# Mutating a minibinder against the ferric uptake regulation protein

The target is the bacterial ferric uptake regulation protein.

Target sequence: MHCRRAGKQGPFWPSTGCGERMTAPRKAIFQTLQAMDGHPTVDEIFSRLRSQFPGIGLATVYRNLELLRNNGHVLAFDSGDGKLRYELRERADRPGHHHHLVCRNCHEVVDYMNFEQQELDLVKKLENHLITKYQYQIVDHDFTFYGLCPKCIKSNA

Starting binder sequence: MSPGELLFEIKELLADGEVDEVIPYLKELRELIEEAIKKNAFYASQYAFYRFQIKKISEKHKFSEKAQKEIEELIKVLEEAIEALKQ

Predicted starting complex, target first:
Amino acid sequence: MHCRRAGKQGPFWPSTGCGERMTAPRKAIFQTLQAMDGHPTVDEIFSRLRSQFPGIGLATVYRNLELLRNNGHVLAFDSGDGKLRYELRERADRPGHHHHLVCRNCHEVVDYMNFEQQELDLVKKLENHLITKYQYQIVDHDFTFYGLCPKCIKSNA
Amino acid sequence: MSPGELLFEIKELLADGEVDEVIPYLKELRELIEEAIKKNAFYASQYAFYRFQIKKISEKHKFSEKAQKEIEELIKVLEEAIEALKQ
């Protein structure tokens, strides 16, 4: 008997009878986030992962998201509805920035990316000023703007 | 792969005890950082993040002489990028 009880090599989570070395839960979660769009909640990640790895539990997903977050691979934020949303720190298809627009009413999150050099230069100047003034080694930033999305503006009108 | 995705793969290989298997990933990461420098594409904080992460890896693990040279070259590139962005 080999440790892959599903009968073939693949993404299935093997049973614990051969140990737990086939795919670490954190690796499976990272790969799932690489494949997902948007800013999924724990429940959304769990649903996607469970369809691929039926043996995984919700607590395992949450614990490993925290590990990935603490090690600098995943970002998390609360859009105001009490649910954390996750994204990879850097993705190949969206290099550079974690800048968000968040609707305070419906909690919709929009990634805004601006590739104009002027915005890059502004943030670079701000970081350099803060480093110089406060003698920090800055290792990260994010910008989140809060407002109302067009649908919610229409509702308030 | 993005620099962040390469860093994750490097850490996964190190967790599996594959110390010399990281060399191609370190080389690719350095190449991506060098490309970002040429294009003026990164903030100082991004270079500082990778320098911090690579230094932590270097302190945490024992590497072959070949892998250590790649780590040292990557740190040097990151340090030069951070210095070049100072005004």

All structures and outcomes here are computed, with no laboratory measurement behind them.

## E12R/Y50F

How does the starting binder respond to E12R/Y50F? Computed binding falls sharply. Binder E12 forms a salt bridge with target R26, and binder Y50 hydrogen-bonds to target E90. Arginine reverses the charge and phenylalanine lacks the hydroxyl, so either could be responsible. The mutant has no reliable pose and is set aside.

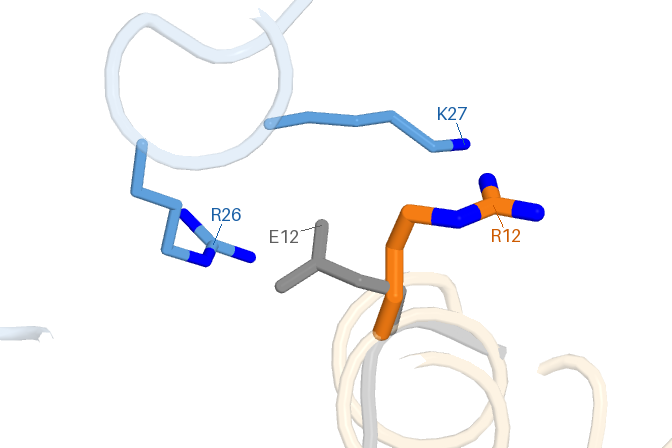
E12R is overlaid on the earlier pose near target R26 and K27, with the old side chain gray, the new one orange and target residues blue. These views use one predicted model apiece and draw its polar contacts as dashes; the text follows the consensus of the predictions, so the two can differ.

## F8V/Y43S

What follows from F8V/Y43S? The calculation strongly disfavors it. F8, in the binder's first helix, lies against target R26, K27, F30, L68 and H73, while the binder's loop residue Y43 covers target H97, L120, V123, E127 and H141. Shrinking both probably removes too much buried surface, though the resulting pose is uncertain.

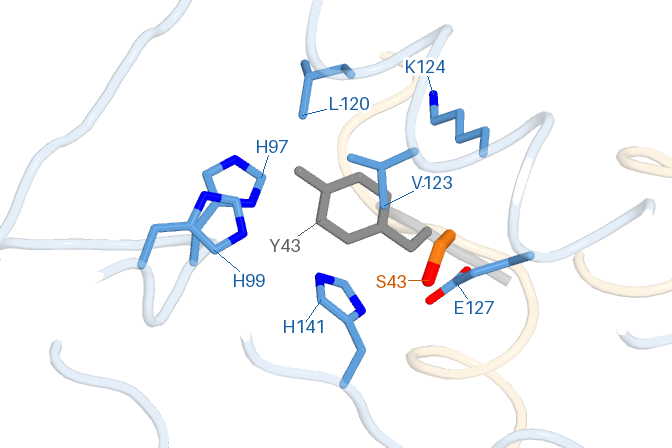
Y43S is overlaid on the earlier pose near target H97, L120, V123, E127 and H141.

## N40D/A44I/S45R/F49R

How does N40D/A44I/S45R/F49R fare? Computed binding goes down, and no dependable pose emerges. Originally, binder N40 hydrogen-bonds to target K124, binder A44 and S45 hydrogen-bond to target E127, and binder F49 rests on target G72 and R89. Arginine may crowd the serine's site or repel R89, but the four effects cannot be separated.

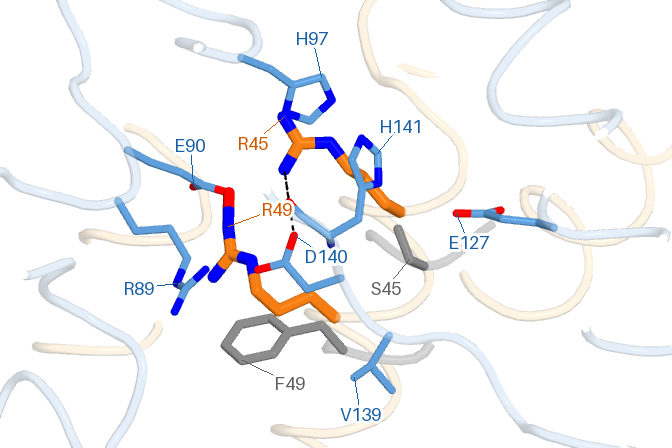
S45R and F49R are shown with target R89, E90, E127, V139 and H141.

## E12A/L85I

What does E12A/L85I do? This mutant is disfavored by the calculation. Alanine cannot keep the salt bridge to target R26, whereas binder L85 only grazes target N128. Losing the charge pair is the likelier cause, although the pose is too uncertain to tell.

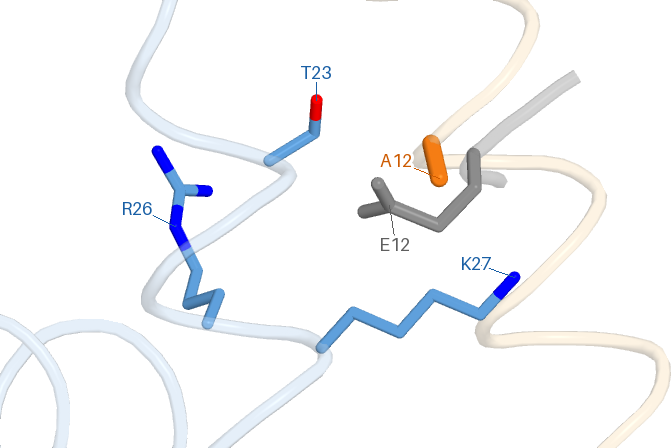
E12A is shown with target T23, R26 and K27.

## G4S/Q46M

Where does G4S/Q46M leave the binder? Computed binding is essentially unchanged. Binder S4 keeps the glycine's backbone hydrogen bond to target E90 and adds packing against R89 and E90. Binder M46 gives up the glutamine's hydrogen bond to E90. The effects may cancel or may both be small, and the starting binder remains the working design.

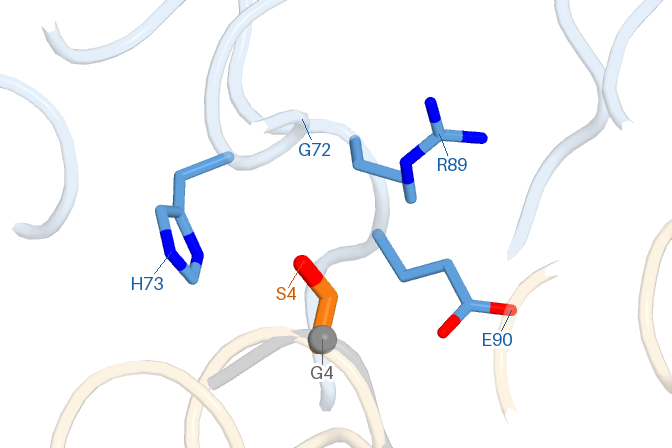
G4S is shown with target G72, H73, R89 and E90.

## G4E/E12H/Q53N/Q87H

What happens with G4E/E12H/Q53N/Q87H? Computed binding drops steeply, leaving no trustworthy pose. Binder Q53 and Q87 have little or no contact to lose. More plausibly, binder E4 brings a negative charge beside target E90, and H12 cannot replace the salt bridge to target R26.

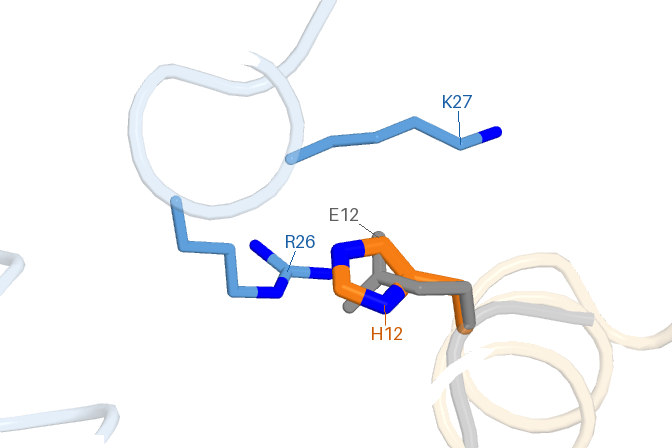
E12H is overlaid on the earlier pose near target R26 and K27.

## F42Y/Y43W

How is F42Y/Y43W judged? The calculation shows no real preference, so the working design stays. The new hydroxyl of binder Y42 hydrogen-bonds to target E90. Binder W43 keeps most of the tyrosine's neighbors, reaches target H99 and bonds to the backbone of L120. However, its packing on target E127 is lost, as is a hydrogen bond from binder N40 to target K124, perhaps offsetting the gains.

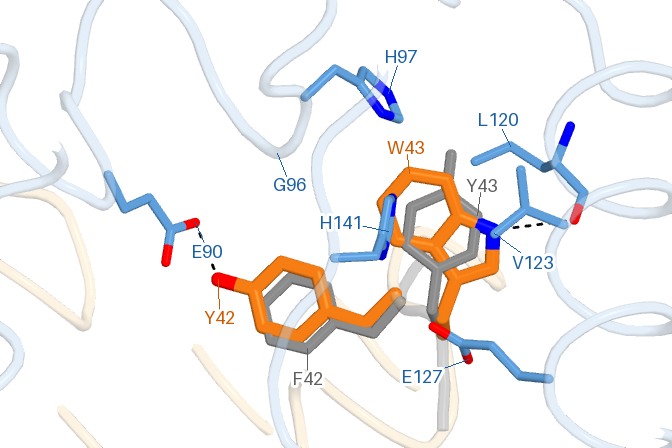
Y43W and F42Y are shown with target E90, H97, L120, V123, E127 and H141.

## F42L/S45Y/Q53E/Q87M

What comes of F42L/S45Y/Q53E/Q87M? Computed binding goes down. Of the four binder residues replaced, only S45 is closely engaged, bonding to target E127 and fitting against I138 and V139. Tyrosine, like arginine earlier, may be too large there, but no reliable pose confirms this.

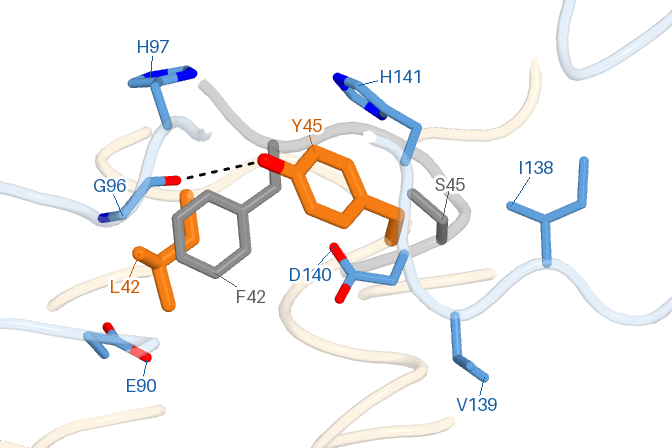
S45Y and F42L are shown with target E90, H97, I138, V139 and H141.

## F8G/Q87N

How does the binder respond to F8G/Q87N? The mutant is heavily disfavored by the calculation and has no settled pose. Binder Q87 makes no lasting target contact, which points to F8G. Glycine removes the ring lying on target F30, L68 and H73, and may also destabilize the binder's helix.

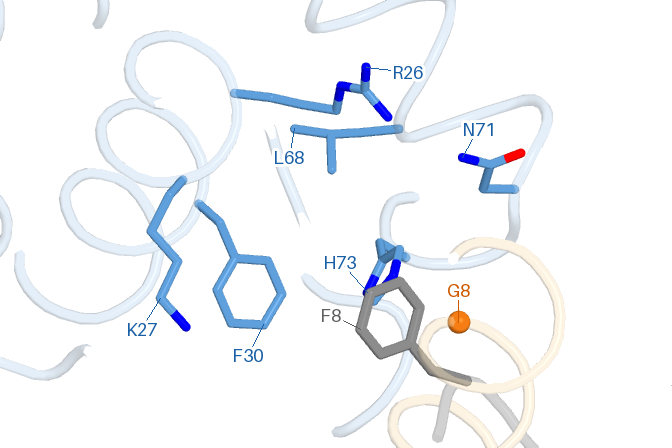
F8G is shown with target R26, K27, F30, L68 and H73.

## A15E/A48N

What follows from A15E/A48N? Computed binding goes up, and this mutant becomes the working design. Binder A48 only skims target Q137, I138 and V139, but asparagine hydrogen-bonds to the backbone of I138 and packs against V139. Binder E15 comes just within reach of target R26, a complementary charge. The new hydrogen bond is the clearer gain, though neither mutation is tested alone.

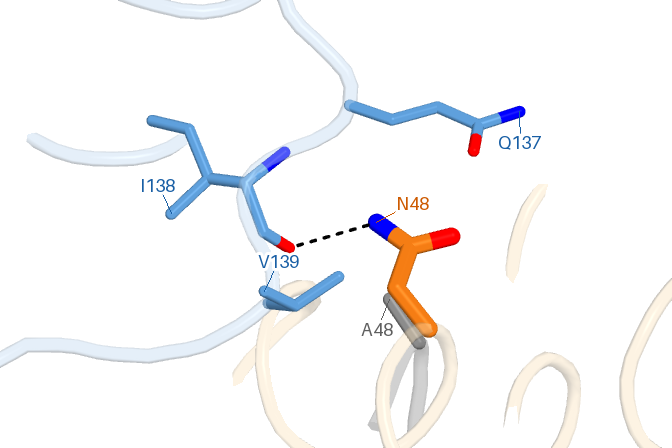
A48N is shown with target Q137, I138 and V139.

## K11G/E12P/A41L/Y50M

How does K11G/E12P/A41L/Y50M compare? The calculation disfavors it. Binder G11 loses the lysine's hydrogen bonds to target N71 and H73, and M50 loses the tyrosine's bond to target E90. Binder P12 trades the salt bridge with target R26 for contact with T23, while position 41 remains peripheral. Glycine and proline may also disturb the first helix, consistent with binder L7 losing its packing on target H73.

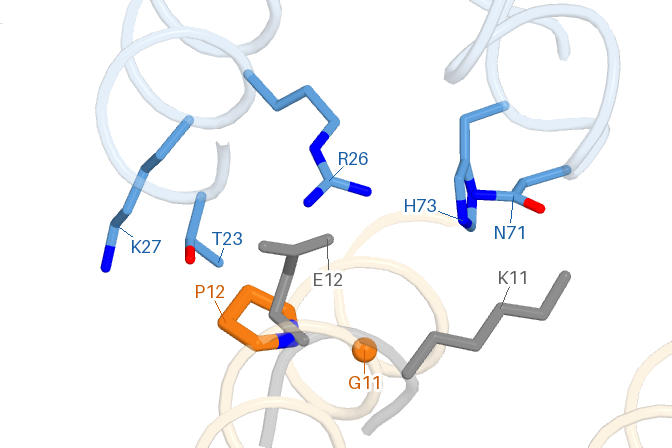
E12P and K11G are shown with target T23, R26, K27, N71 and H73.

## L7Y/K11R/E12M/Y43V

What does L7Y/K11R/E12M/Y43V do? Computed binding rises sharply, and all four mutations enter the working design. Binder Y7 keeps the leucine's contact with target H73 and adds a hydrogen bond to the backbone of N71, while R11 bonds to N71 and packs against both. Binder M12 lies along target T23 and K27.

The salt bridge to target R26 passes to binder E15, which may explain why E12 can now be replaced. Binder D16 also gains a hydrogen bond to target T23. Binder V43 gives up target H97 and H141 but packs against L120, V123, K124 and E127, suggesting that a compact nonpolar group is enough. No single mutation can take the credit.

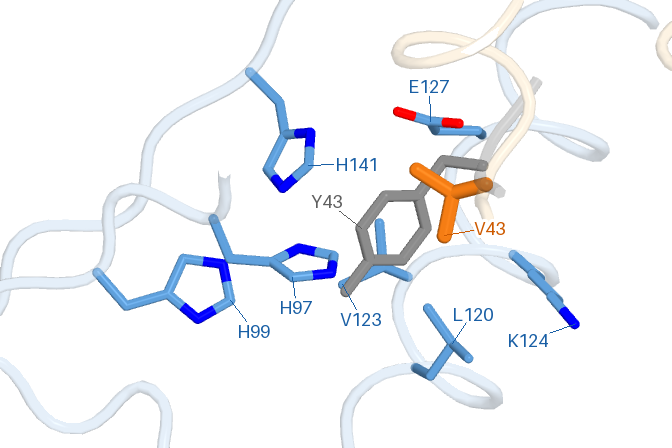
Y43V is shown with target H97, L120, V123, K124, E127 and H141.

## P3A/N40V/V43L/N48M

Where does P3A/N40V/V43L/N48M lead? Computed binding plunges, and the pose becomes unreliable. Binder P3 sits against target E90, and V43 against the helix carrying target V123. Binder N40 and N48 hydrogen-bond to target K124 and I138, respectively. Replacing both amides with nonpolar side chains removes their bonding ability, a plausible contributor to the decline.

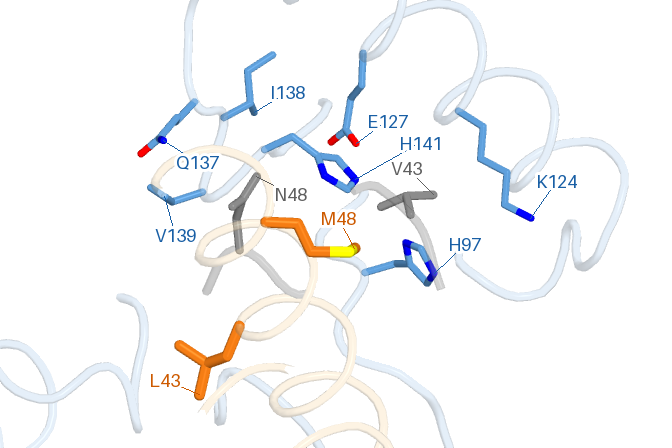
V43L and N48M are overlaid on the earlier pose near target K124, E127, I138 and V139.

## E5W/D16E/G17D/A44G

How does E5W/D16E/G17D/A44G fare? It is disfavored by the calculation. Binder W5 replaces a hydrogen bond to target Q34 with packing on F30 and Q34. Binder E16 keeps the aspartate's links to target T23 and K27 but loses G19 and E20. Binder D17 makes no steady contact, and G44 retains the backbone bond to target E127. Lost hydrogen bonds or altered backbone preferences could contribute, but the contacts identify no clear cause.

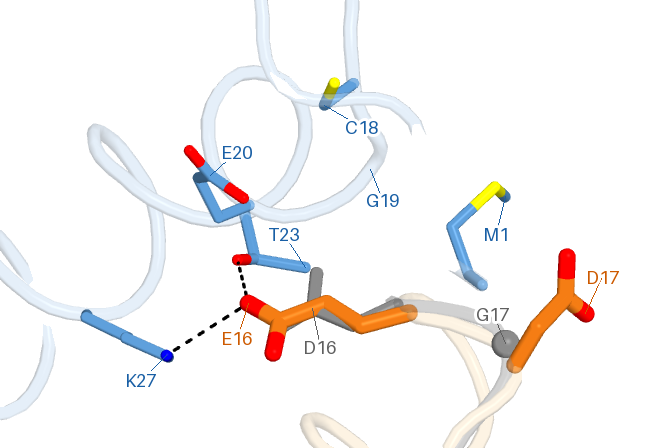
D16E and G17D are shown with target G19, E20, T23 and K27.

## F42Y/A44V

What happens with F42Y/A44V? The calculation favors this mutant, making it the working design. Binder Y42 hydrogen-bonds to target E90, which phenylalanine only brushes, and binder S2 regains contact with target E90 and R91. Binder V44 keeps the backbone bond to target E127 and adds nonpolar packing on I131. F42Y brings no net gain alongside Y43W, so the benefit may depend on V44 or on the changed surroundings.

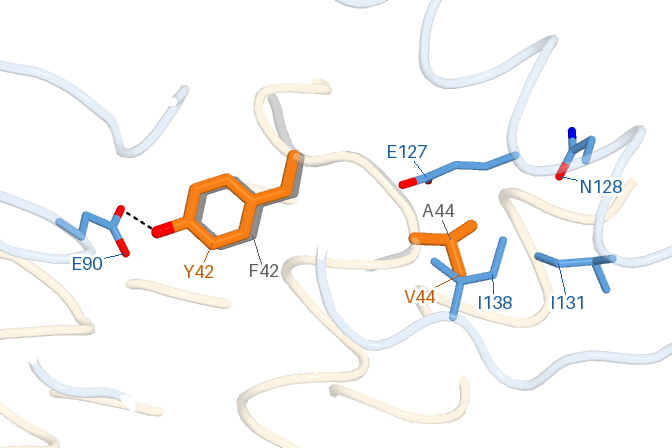
A44V and F42Y are shown with target E90, E127, N128, I131 and I138.

## Y7F/F8N/E18I/F49W

How is Y7F/F8N/E18I/F49W judged? Computed binding goes down steeply, and the mutant is dropped. Binder F7 loses the tyrosine's hold on target N71 and H73. Binder N8 still touches target F30 and H73, but no longer K27 or L68. Binder I18 forfeits a salt bridge with target R21, while W49 keeps the phenylalanine's partners. The losses probably add up, and every mutant replacing F8 is strongly disfavored.

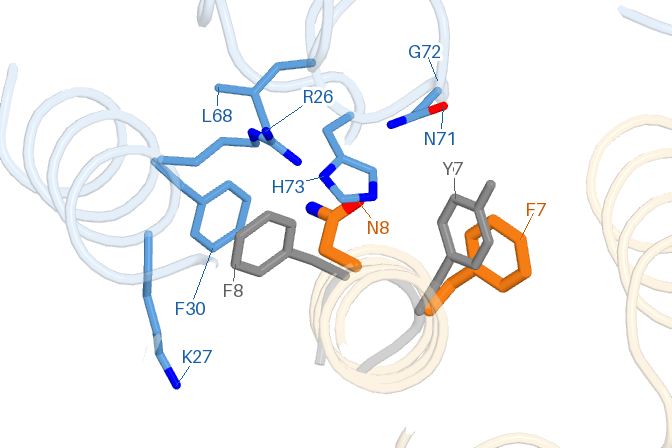
F8N and Y7F are shown with target K27, F30, L68, N71 and H73.

## What the predictions favor

The best design overall carries L7Y/K11R/E12M/A15E/F42Y/Y43V/A44V/A48N. Its computed binding is far above that of the starting binder, and its interface is predicted with confidence.

Final binder sequence: MSPGELYFEIRMLLEDGEVDEVIPYLKELRELIEEAIKKNAYVVSQYNFYRFQIKKISEKHKFSEKAQKEIEELIKVLEEAIEALKQ

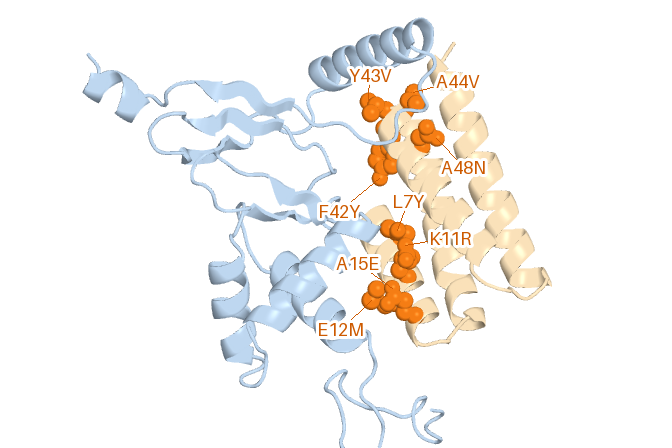
The final complex shows the target in pale blue and the binder in pale orange, with side chains that differ from the start as orange spheres.

Along the binder's first helix, the predictions favor phenylalanine at position 8, against target F30, L68 and H73. Long hydrogen-bond donors at binder positions 7 and 11 suit target N71 and H73. Acidic binder residues at 15, 16 and 18 match target R26, K27 and R21, and methionine fits at 12 in a design where E15 pairs with R26.

From the binder's loop into its third helix, the predictions favor asparagines at 40 and 48, bonding to target K124 and the I138 backbone. Valines at binder positions 43 and 44 meet target V123 and I131, and a small serine at 45 bonds to target E127. Binder tyrosines at 42 and 50 offer hydroxyls to target E90, while F49 covers target G72 and R89.

Because the mutations come in groups, the cautions are inferences. The predictions argue against shrinking binder F8, enlarging S45, placing glycine or proline in the middle of the first helix, stripping the polar groups from Y7, N40, N48 or Y50, and leaving target R26 without an acidic partner.